Substitutions in an antibody Fv against cytidine deaminase

The target was cytidine deaminase from a Deltaproteobacteria bacterium: MKKIHQILFEHSKAVIQNSYSPYSRIRVGSTVITKEGVIFAGCNVENSSYGATICAERVALTKAISEGFRDFVAIGILSDRFEYIPPCGICRQFIEELSPKIDVYLFDSKGNYKKYKINRLLPYGFKIGD

The starting Fv, numbered sequentially along each chain, was: VH: EVQLQQSGPELVKPGASVKMSCKASGYKKKDLALHWNKQSHGKSLEWIGYIRVLVDDPGYNHKFKGKATLTVDKSSSTAYMDVRTLTSEDSAVYYCGRLHRGVIAYWGQGTTLTVSS VL: DVLMTQTPLSLPVSLGDQASISCRSSQTLLDSKGENRLEWYLQKPGQSPKLLIYKASNRFSGVPDRFSGSGSGTDFTLKISRVEAEDLGVYYCFQDVDDRYTFGGGTKLEIK

Predicted starting complex, target first:
Amino acid sequence: MKKIHQILFEHSKAVIQNSYSPYSRIRVGSTVITKEGVIFAGCNVENSSYGATICAERVALTKAISEGFRDFVAIGILSDRFEYIPPCGICRQFIEELSPKIDVYLFDSKGNYKKYKINRLLPYGFKIGD
Amino acid sequence: EVQLQQSGPELVKPGASVKMSCKASGYKKKDLALHWNKQSHGKSLEWIGYIRVLVDDPGYNHKFKGKATLTVDKSSSTAYMDVRTLTSEDSAVYYCGRLHRGVIAYWGQGTTLTVSS
Amino acid sequence: DVLMTQTPLSLPVSLGDQASISCRSSQTLLDSKGENRLEWYLQKPGQSPKLLIYKASNRFSGVPDRFSGSGSGTDFTLKISRVEAEDLGVYYCFQDVDDRYTFGGGTKLEIK
């Protein structure tokens, strides 16, 4: 049986190969684990209009949401270029809205990690209905 | 369809330990999260903890930390609960339950534990 | 710990009656996404619990539409529009907010 960080790293490392990143040449893989223990991985999909780019984190989360999962325990982020890359502001807000208590694991290339709660990465996040 | 088959009734002496099992079958994926609950005779249910088959991150009710230990055998899709240092207050029916869409949706038939001097 | 209080403890009914069971929590069961983390279970004599309602108001697969759940925050109600013999047993509410898991004390639905 593998620890959360090992699963997140392994799946993110596997999915990063499928990145569509012709503009930045930076590959990102991300993996989310649901409350049930179901694993979803995603890679970044760039667009020449950078505002249309979909981050690896959002791909992983949207896959899980599309299959009916609503409760998440952890998300991991791995880049082939940068160590411990944090999610961008859009992804921080996206993650926080869907799972405000999620653990975020930021990896280096060897599988070492830094662990944060999402609210430490996006304090005072926007919420509709506040 | 998922079915949960629990081990048979146990009669044990105070101070001993018992290991009971919950085997999951009839599922297409090995993405199991199992919750354990205790029900003393004539009482409500009390949550013990959870375990996941693929992910080593068990969680426990603080009242049962050190008392109950949850383990899993991935190859057989069988979860185990060890209850140690048994007293008469541990006499109960113990249920395993499987999460579906974030809630406990499927339950095993229960394992009756009787602790008697 | 989140305290869950069910009323009544015993609810005698005649078949065909409407039944109403209350569950009150010591803390809000609204999670940060605005969902009420409250379930209802029925335990018939000698059986394991069966899920009826999840997230306060959603019927689980195979549950008859005579069962309905309502409420938000700290006050929740389970209603049975026309009680049938198969509905007899003990009803439990259950919360799963913030990795804390608490059952109510139960409401026994029984024939007058």

All structures and effects described here were computationally predicted, not measured.

The first variant was heavy Arg52His + light Asp98Ser + light Tyr101Ser. Arg52, in CDR-H2, had hydrogen-bonded to the backbone of target Lys35. In CDR-L3, Asp98 had formed a salt bridge with target Lys101, and Tyr101 had grazed Lys35. The variant ranked far worse than the start. It had no reliable pose, perhaps because two polar anchors went at once.

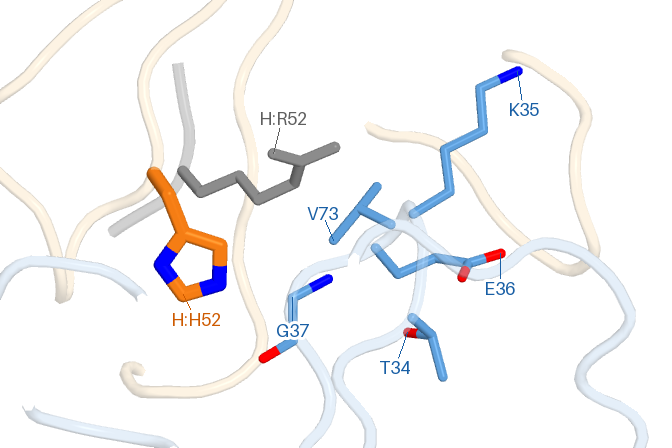
Heavy Arg52His near target Lys35 and Glu36, with the old side chain gray, the new one orange and the target blue. Each close-up shows one of several predicted models, with close polar atoms joined by dashes; the discussion ignores those that don't recur across predictions.

Heavy Arg52Asn + light Ser32Gln + light Asp98Asn changed the same two anchors and a CDR-L1 serine lying against target Pro100. Predicted binding was greatly reduced, and the placement became uncertain. Asparagine lacks arginine's reach and aspartate's charge, either of which may have mattered.

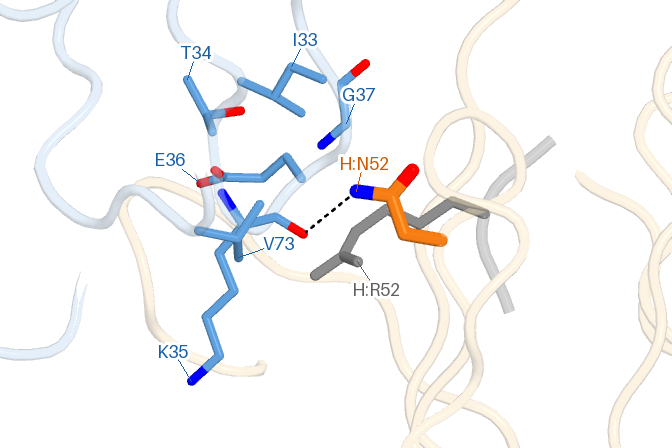
Heavy Arg52Asn beside target Lys35, Glu36 and Gly37.

In heavy Leu32Asn + Val53Met + Asp56Glu, the first two residues had brushed target Glu36 and Met1, respectively, while Asp56 had held the target's N-terminus, with a salt bridge to Lys3. Predicted binding was essentially unchanged, so the start remained the running best. Glu56 kept the backbone hydrogen bond to target Lys2 but lost the bridge. Heavy Ala33 gained a backbone bond to Glu36, possibly compensating.

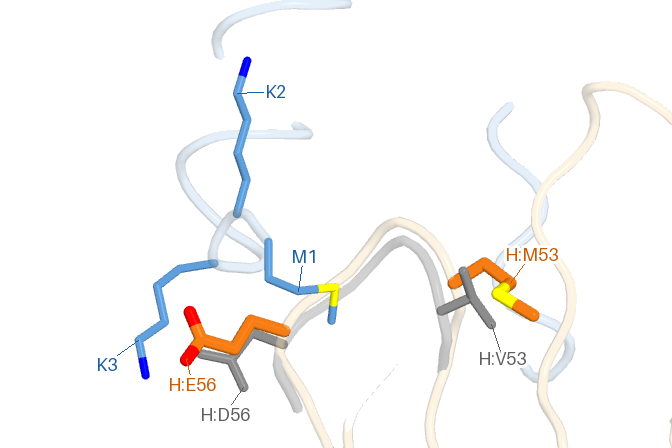
Heavy Asp56Glu and Val53Met by target Met1, Lys2 and Lys3.

Heavy Lys30Phe + heavy Leu32Asn + light Ser32Gly replaced a CDR-H1 lysine with no steady partner, the leucine near target Glu36 and the serine on target Pro100. This variant ranked better and became the running best. Asn32 settled against Glu36, the heavy Ala33 backbone bond reappeared, and heavy Arg52 met target Gly37 and Val73. Phe30 found no lasting contact and Gly32 only skimmed Pro100, so a better seating of CDR-H1 on Glu36 may have been responsible.

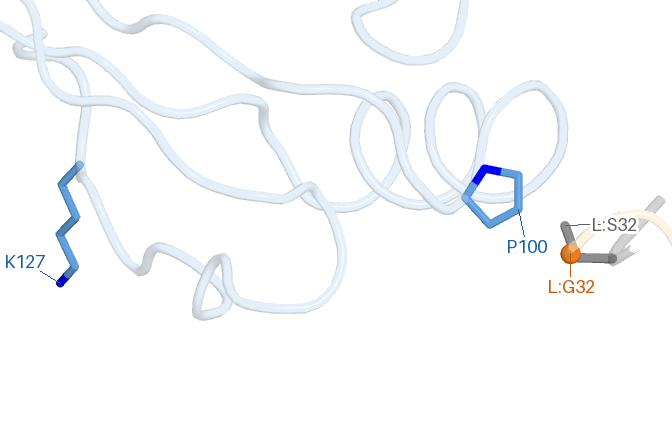
Light Ser32Gly near target Pro100.

Next came heavy Ala33Ser + Leu99Glu + Gly102Tyr. Ala33 had bonded to target Glu36. In CDR-H3, Leu99 had rested on target Lys35 and Glu36, and Gly102 had hydrogen-bonded to both through its backbone. Predicted binding was sharply reduced, with no dependable pose. Glutamate may have repelled Glu36, or tyrosine may have crowded this close approach.

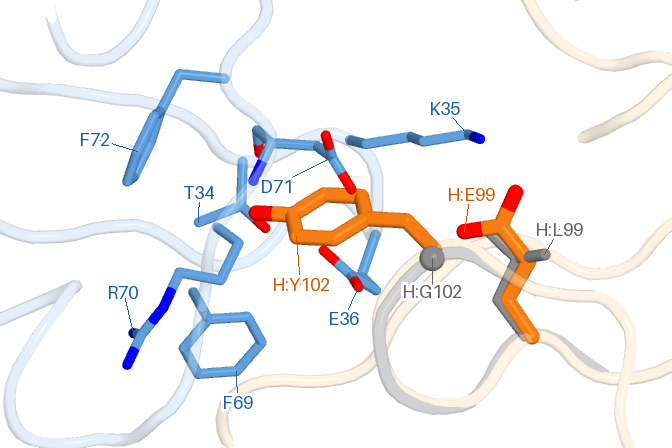
Heavy Gly102Tyr and Leu99Glu near target Lys35, Glu36 and Asp71.

Heavy Leu54Gln + light Asp96Lys + light Asp98Leu altered a leucine against target Val38 and the aspartates paired with target Lys35 and Lys101. It ranked far worse, and no clear binding mode emerged. Removing both salt bridges while pointing a positive charge at Lys35 was a plausible cause.

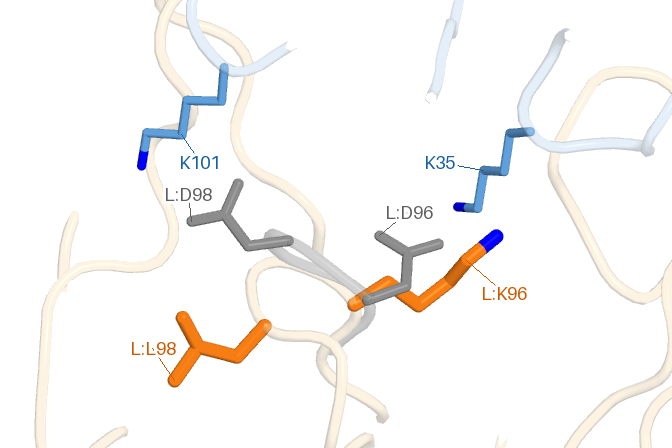
Light Asp98Leu and Asp96Lys with target Lys35 and Lys101.

Heavy Leu54Phe + light Gly32Lys + light Asp96Tyr put larger side chains at the contacts with target Val38, Pro100 and Lys35, respectively. The result was a large reduction in predicted binding. The Fv could not be placed reliably, perhaps because tyrosine cannot replace the charge that Asp96 offered Lys35.

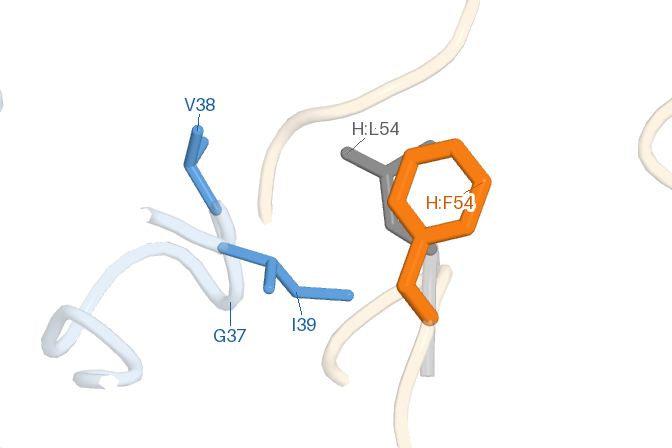
Heavy Leu54Phe beside target Gly37, Val38 and Ile39.

Heavy Leu99Tyr + light Asp96Lys + light Asp98Tyr changed the leucine over target Lys35 and Glu36 and both lysine-pairing aspartates. This ranked much worse and left the pose unresolved. The loss of negative charge from CDR-L3 was again a likely contributor.

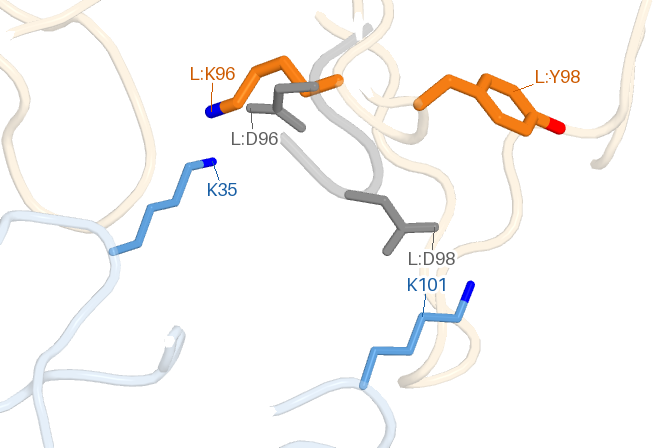
Light Asp98Tyr and Asp96Lys facing target Lys35 and Lys101.

In heavy Asp57Arg + Gly102Gln, the aspartate had lain against target Ile4, and the glycine backbone had bonded to target Lys35 and Glu36. Predicted binding was strongly reduced, without a settled pose. Arginine may have been unwelcome near the target's lysine-rich N-terminus, or glutamine too long for position 102.

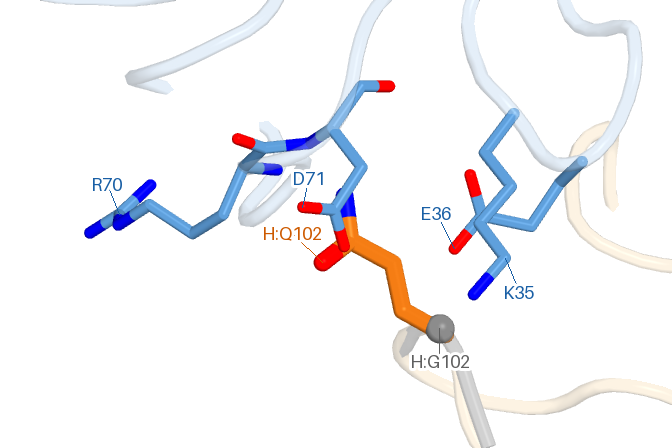
Heavy Gly102Gln near target Lys35, Glu36 and Asp71.

Heavy Val55Pro + light Asp99Thr replaced a valine nestled against target Ile7 and Ile39 and an aspartate at the edge of target Val73. The pair ranked far worse. No trustworthy pose remained, possibly because proline distorted CDR-H2 at this hydrophobic patch.

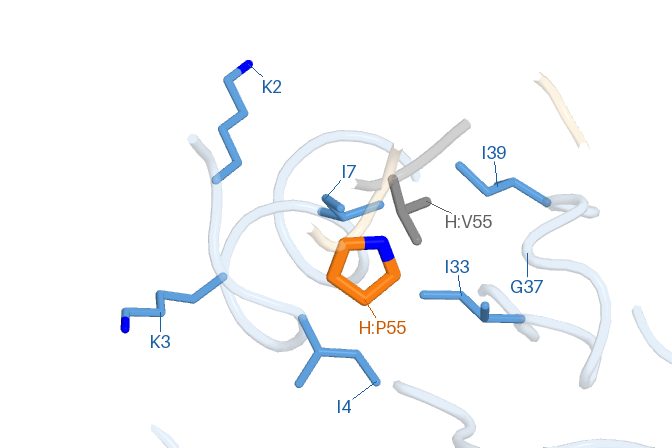
Heavy Val55Pro among target Ile4, Ile7 and Ile39.

Heavy Leu54Glu + Gly102Ser changed the leucine on target Val38 and the glycine bonded to target Lys35 and Glu36. Predicted binding improved, making this the running best. Ser102 preserved the backbone bonds and added a hydrogen bond to target Asp71, suggesting that a small hydroxyl suited the site. Glu54 made only glancing contacts, but heavy Val55 and Asp56 regained contacts with the target's N-terminal residues, so either substitution could have helped.

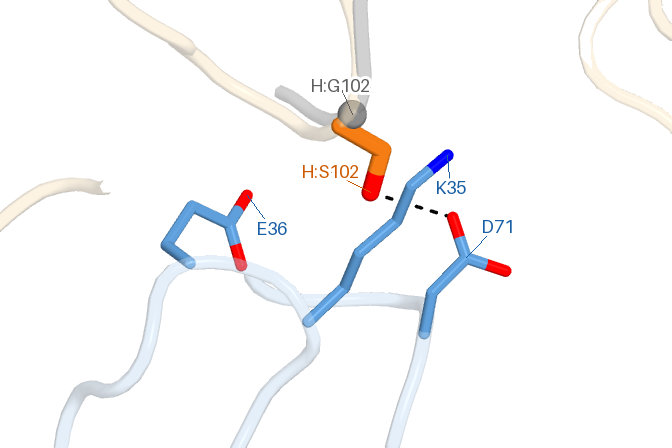
Heavy Gly102Ser with target Lys35, Glu36 and Asp71.

Heavy Asp31Lys + heavy Val53Met + light Glu35Ile involved peripheral residues. Asp31 had skimmed target Glu36 to Val38, Val53 had grazed target Met1, and Glu35 had no steady partner. The variant ranked better and was carried forward. The new side chains touched little, but heavy Lys29 formed a salt bridge with target Glu67, and heavy Phe30 gained contacts with target Val38 and Phe40. The benefit was probably indirect, perhaps from CDR-H1 shifting once an acid near Glu36 was gone.

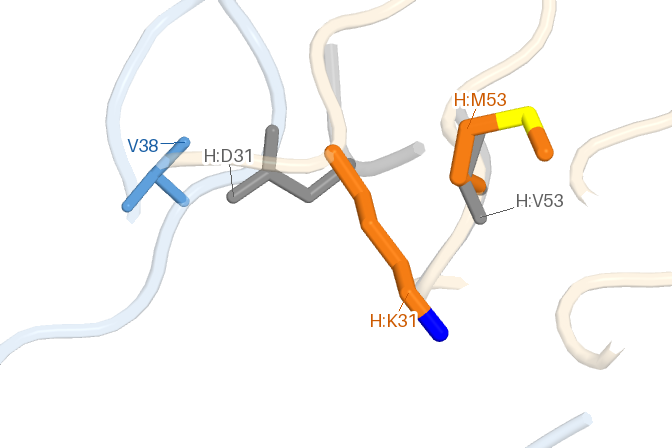
Heavy Asp31Lys and Val53Met, with target Val38.

Heavy Glu54Phe + Leu99Tyr replaced the glutamate loosely touching target Met1, Ile7, Gly37 and Ile39, and the leucine on target Lys35 and Glu36. Predicted binding was reduced. Tyr99 kept leucine's partners and Phe54 touched little. Despite some gains elsewhere, heavy Lys29 lost target Glu67 and heavy Phe30 left target Val38 and Phe40, which probably explained the decline. Both aromatics allowed a pose here, adding suspicion to the light substitutions that had accompanied them earlier.

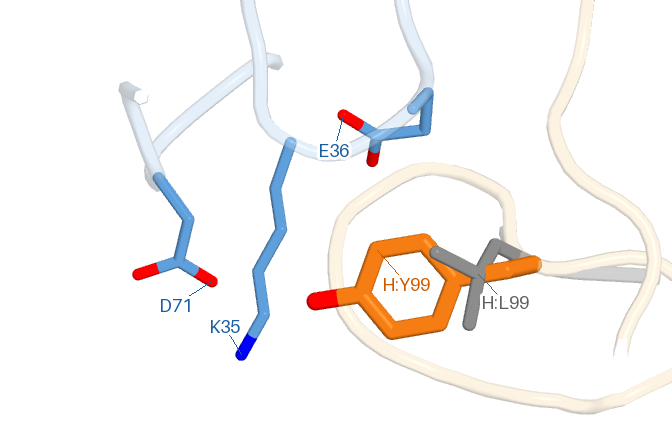
Heavy Leu99Tyr by target Lys35, Glu36 and Asp71.

In heavy Asn32Thr + Met53Gly + Arg101Met, Asn32 had pressed against target Glu36, Met53 had brushed target Met1, and Arg101 had skirted target Glu36 and Gly68. This ranked worse than the running best. The substituted positions kept similar contacts, yet the same heavy Lys29 and Phe30 interactions disappeared, suggesting that they depended on the shape of the surrounding loops.

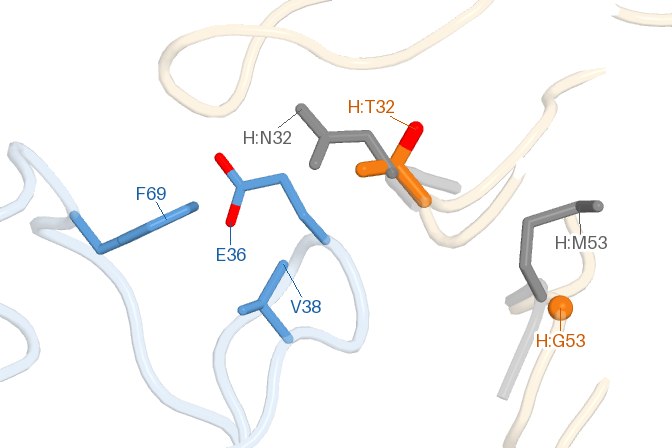
Heavy Asn32Thr and Met53Gly, with target Glu36, Val38 and Phe69.

Heavy Phe30Trp + heavy Ala33Arg + light Lys33Arg enlarged three well-engaged residues. Phe30 had covered target Val38, Phe40, Glu67 and Phe69, and Ala33 had bonded to target Glu36. Lys33 had paired with target Asp71 and bonded to the backbones of target Arg70 and Leu98. Predicted binding was heavily reduced, and no credible pose was found. Crowding seemed likely, particularly with arginine in alanine's place.

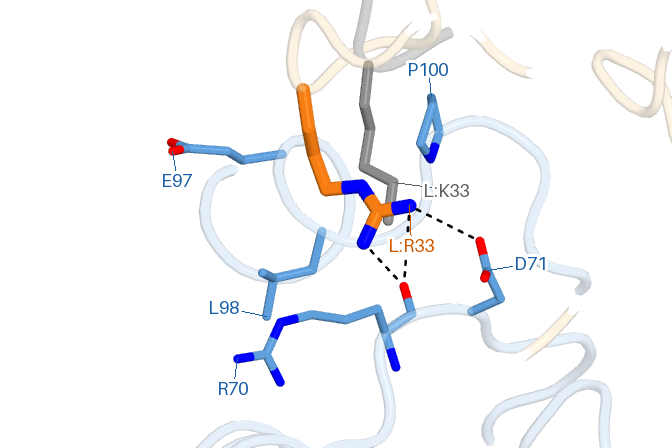
Light Lys33Arg amid target Arg70, Asp71, Leu98 and Pro100.

Heavy Asn32Tyr + Arg52Phe + Ser102Asn changed the asparagine on target Glu36, the arginine bonded to the target Lys35 backbone and the serine bonded to target Lys35, Glu36 and Asp71. It ranked far worse. Tyr32 reached target Phe69 and Asn102 still bonded to Asp71 and Glu36, but positions 52 and 102 both lost their hydrogen bonds to Lys35, and heavy Leu99 lost contact with it. A looser hold on Lys35 was the likely cost.

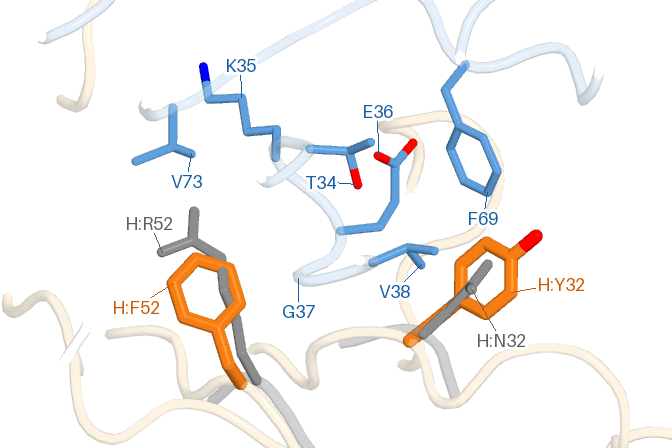
Heavy Arg52Phe and Asn32Tyr around target Lys35, Glu36 and Phe69.

The best design overall carried heavy Lys30Phe + Asp31Lys + Leu32Asn + Val53Met + Leu54Glu + Gly102Ser and light Ser32Gly + Glu35Ile. It ranked far better than the start, with a confidently predicted interface: VH: EVQLQQSGPELVKPGASVKMSCKASGYKKFKNALHWNKQSHGKSLEWIGYIRMEVDDPGYNHKFKGKATLTVDKSSSTAYMDVRTLTSEDSAVYYCGRLHRSVIAYWGQGTTLTVSS VL: DVLMTQTPLSLPVSLGDQASISCRSSQTLLDGKGINRLEWYLQKPGQSPKLLIYKASNRFSGVPDRFSGSGSGTDFTLKISRVEAEDLGVYYCFQDVDDRYTFGGGTKLEIK

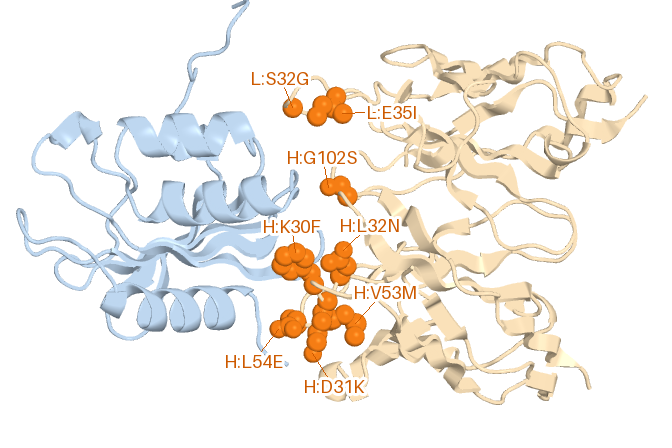
The final complex, with the target pale blue, the binder pale orange and side chains differing from the start as orange spheres.

The predictions favored a close grip on the target's Lys35–Glu36 loop: arginine at heavy 52 to reach its backbone, Asn32 and Leu99 on the heavy chain lying against it, and small residues at heavy 33 and 102, with serine at 102 also reaching target Asp71. Around it they favored complementary charges, with light Asp96 and Asp98 facing target Lys35 and Lys101, light Lys33 and Arg37 facing Asp71, and heavy Lys29 facing Glu67. Heavy Phe30 and Val55 suited the hydrophobic patches at target Val38/Phe40 and Ile4/Ile33, and heavy Asp56 held the N-terminus.

Since substitutions always came in groups, no single effect was isolated. The predictions nevertheless argued against removing the light Asp96 and Asp98 charges, replacing heavy Arg52, adding bulk at heavy 33 or 102, putting proline at heavy 55, or making changes that pull CDR-H1 from its contacts.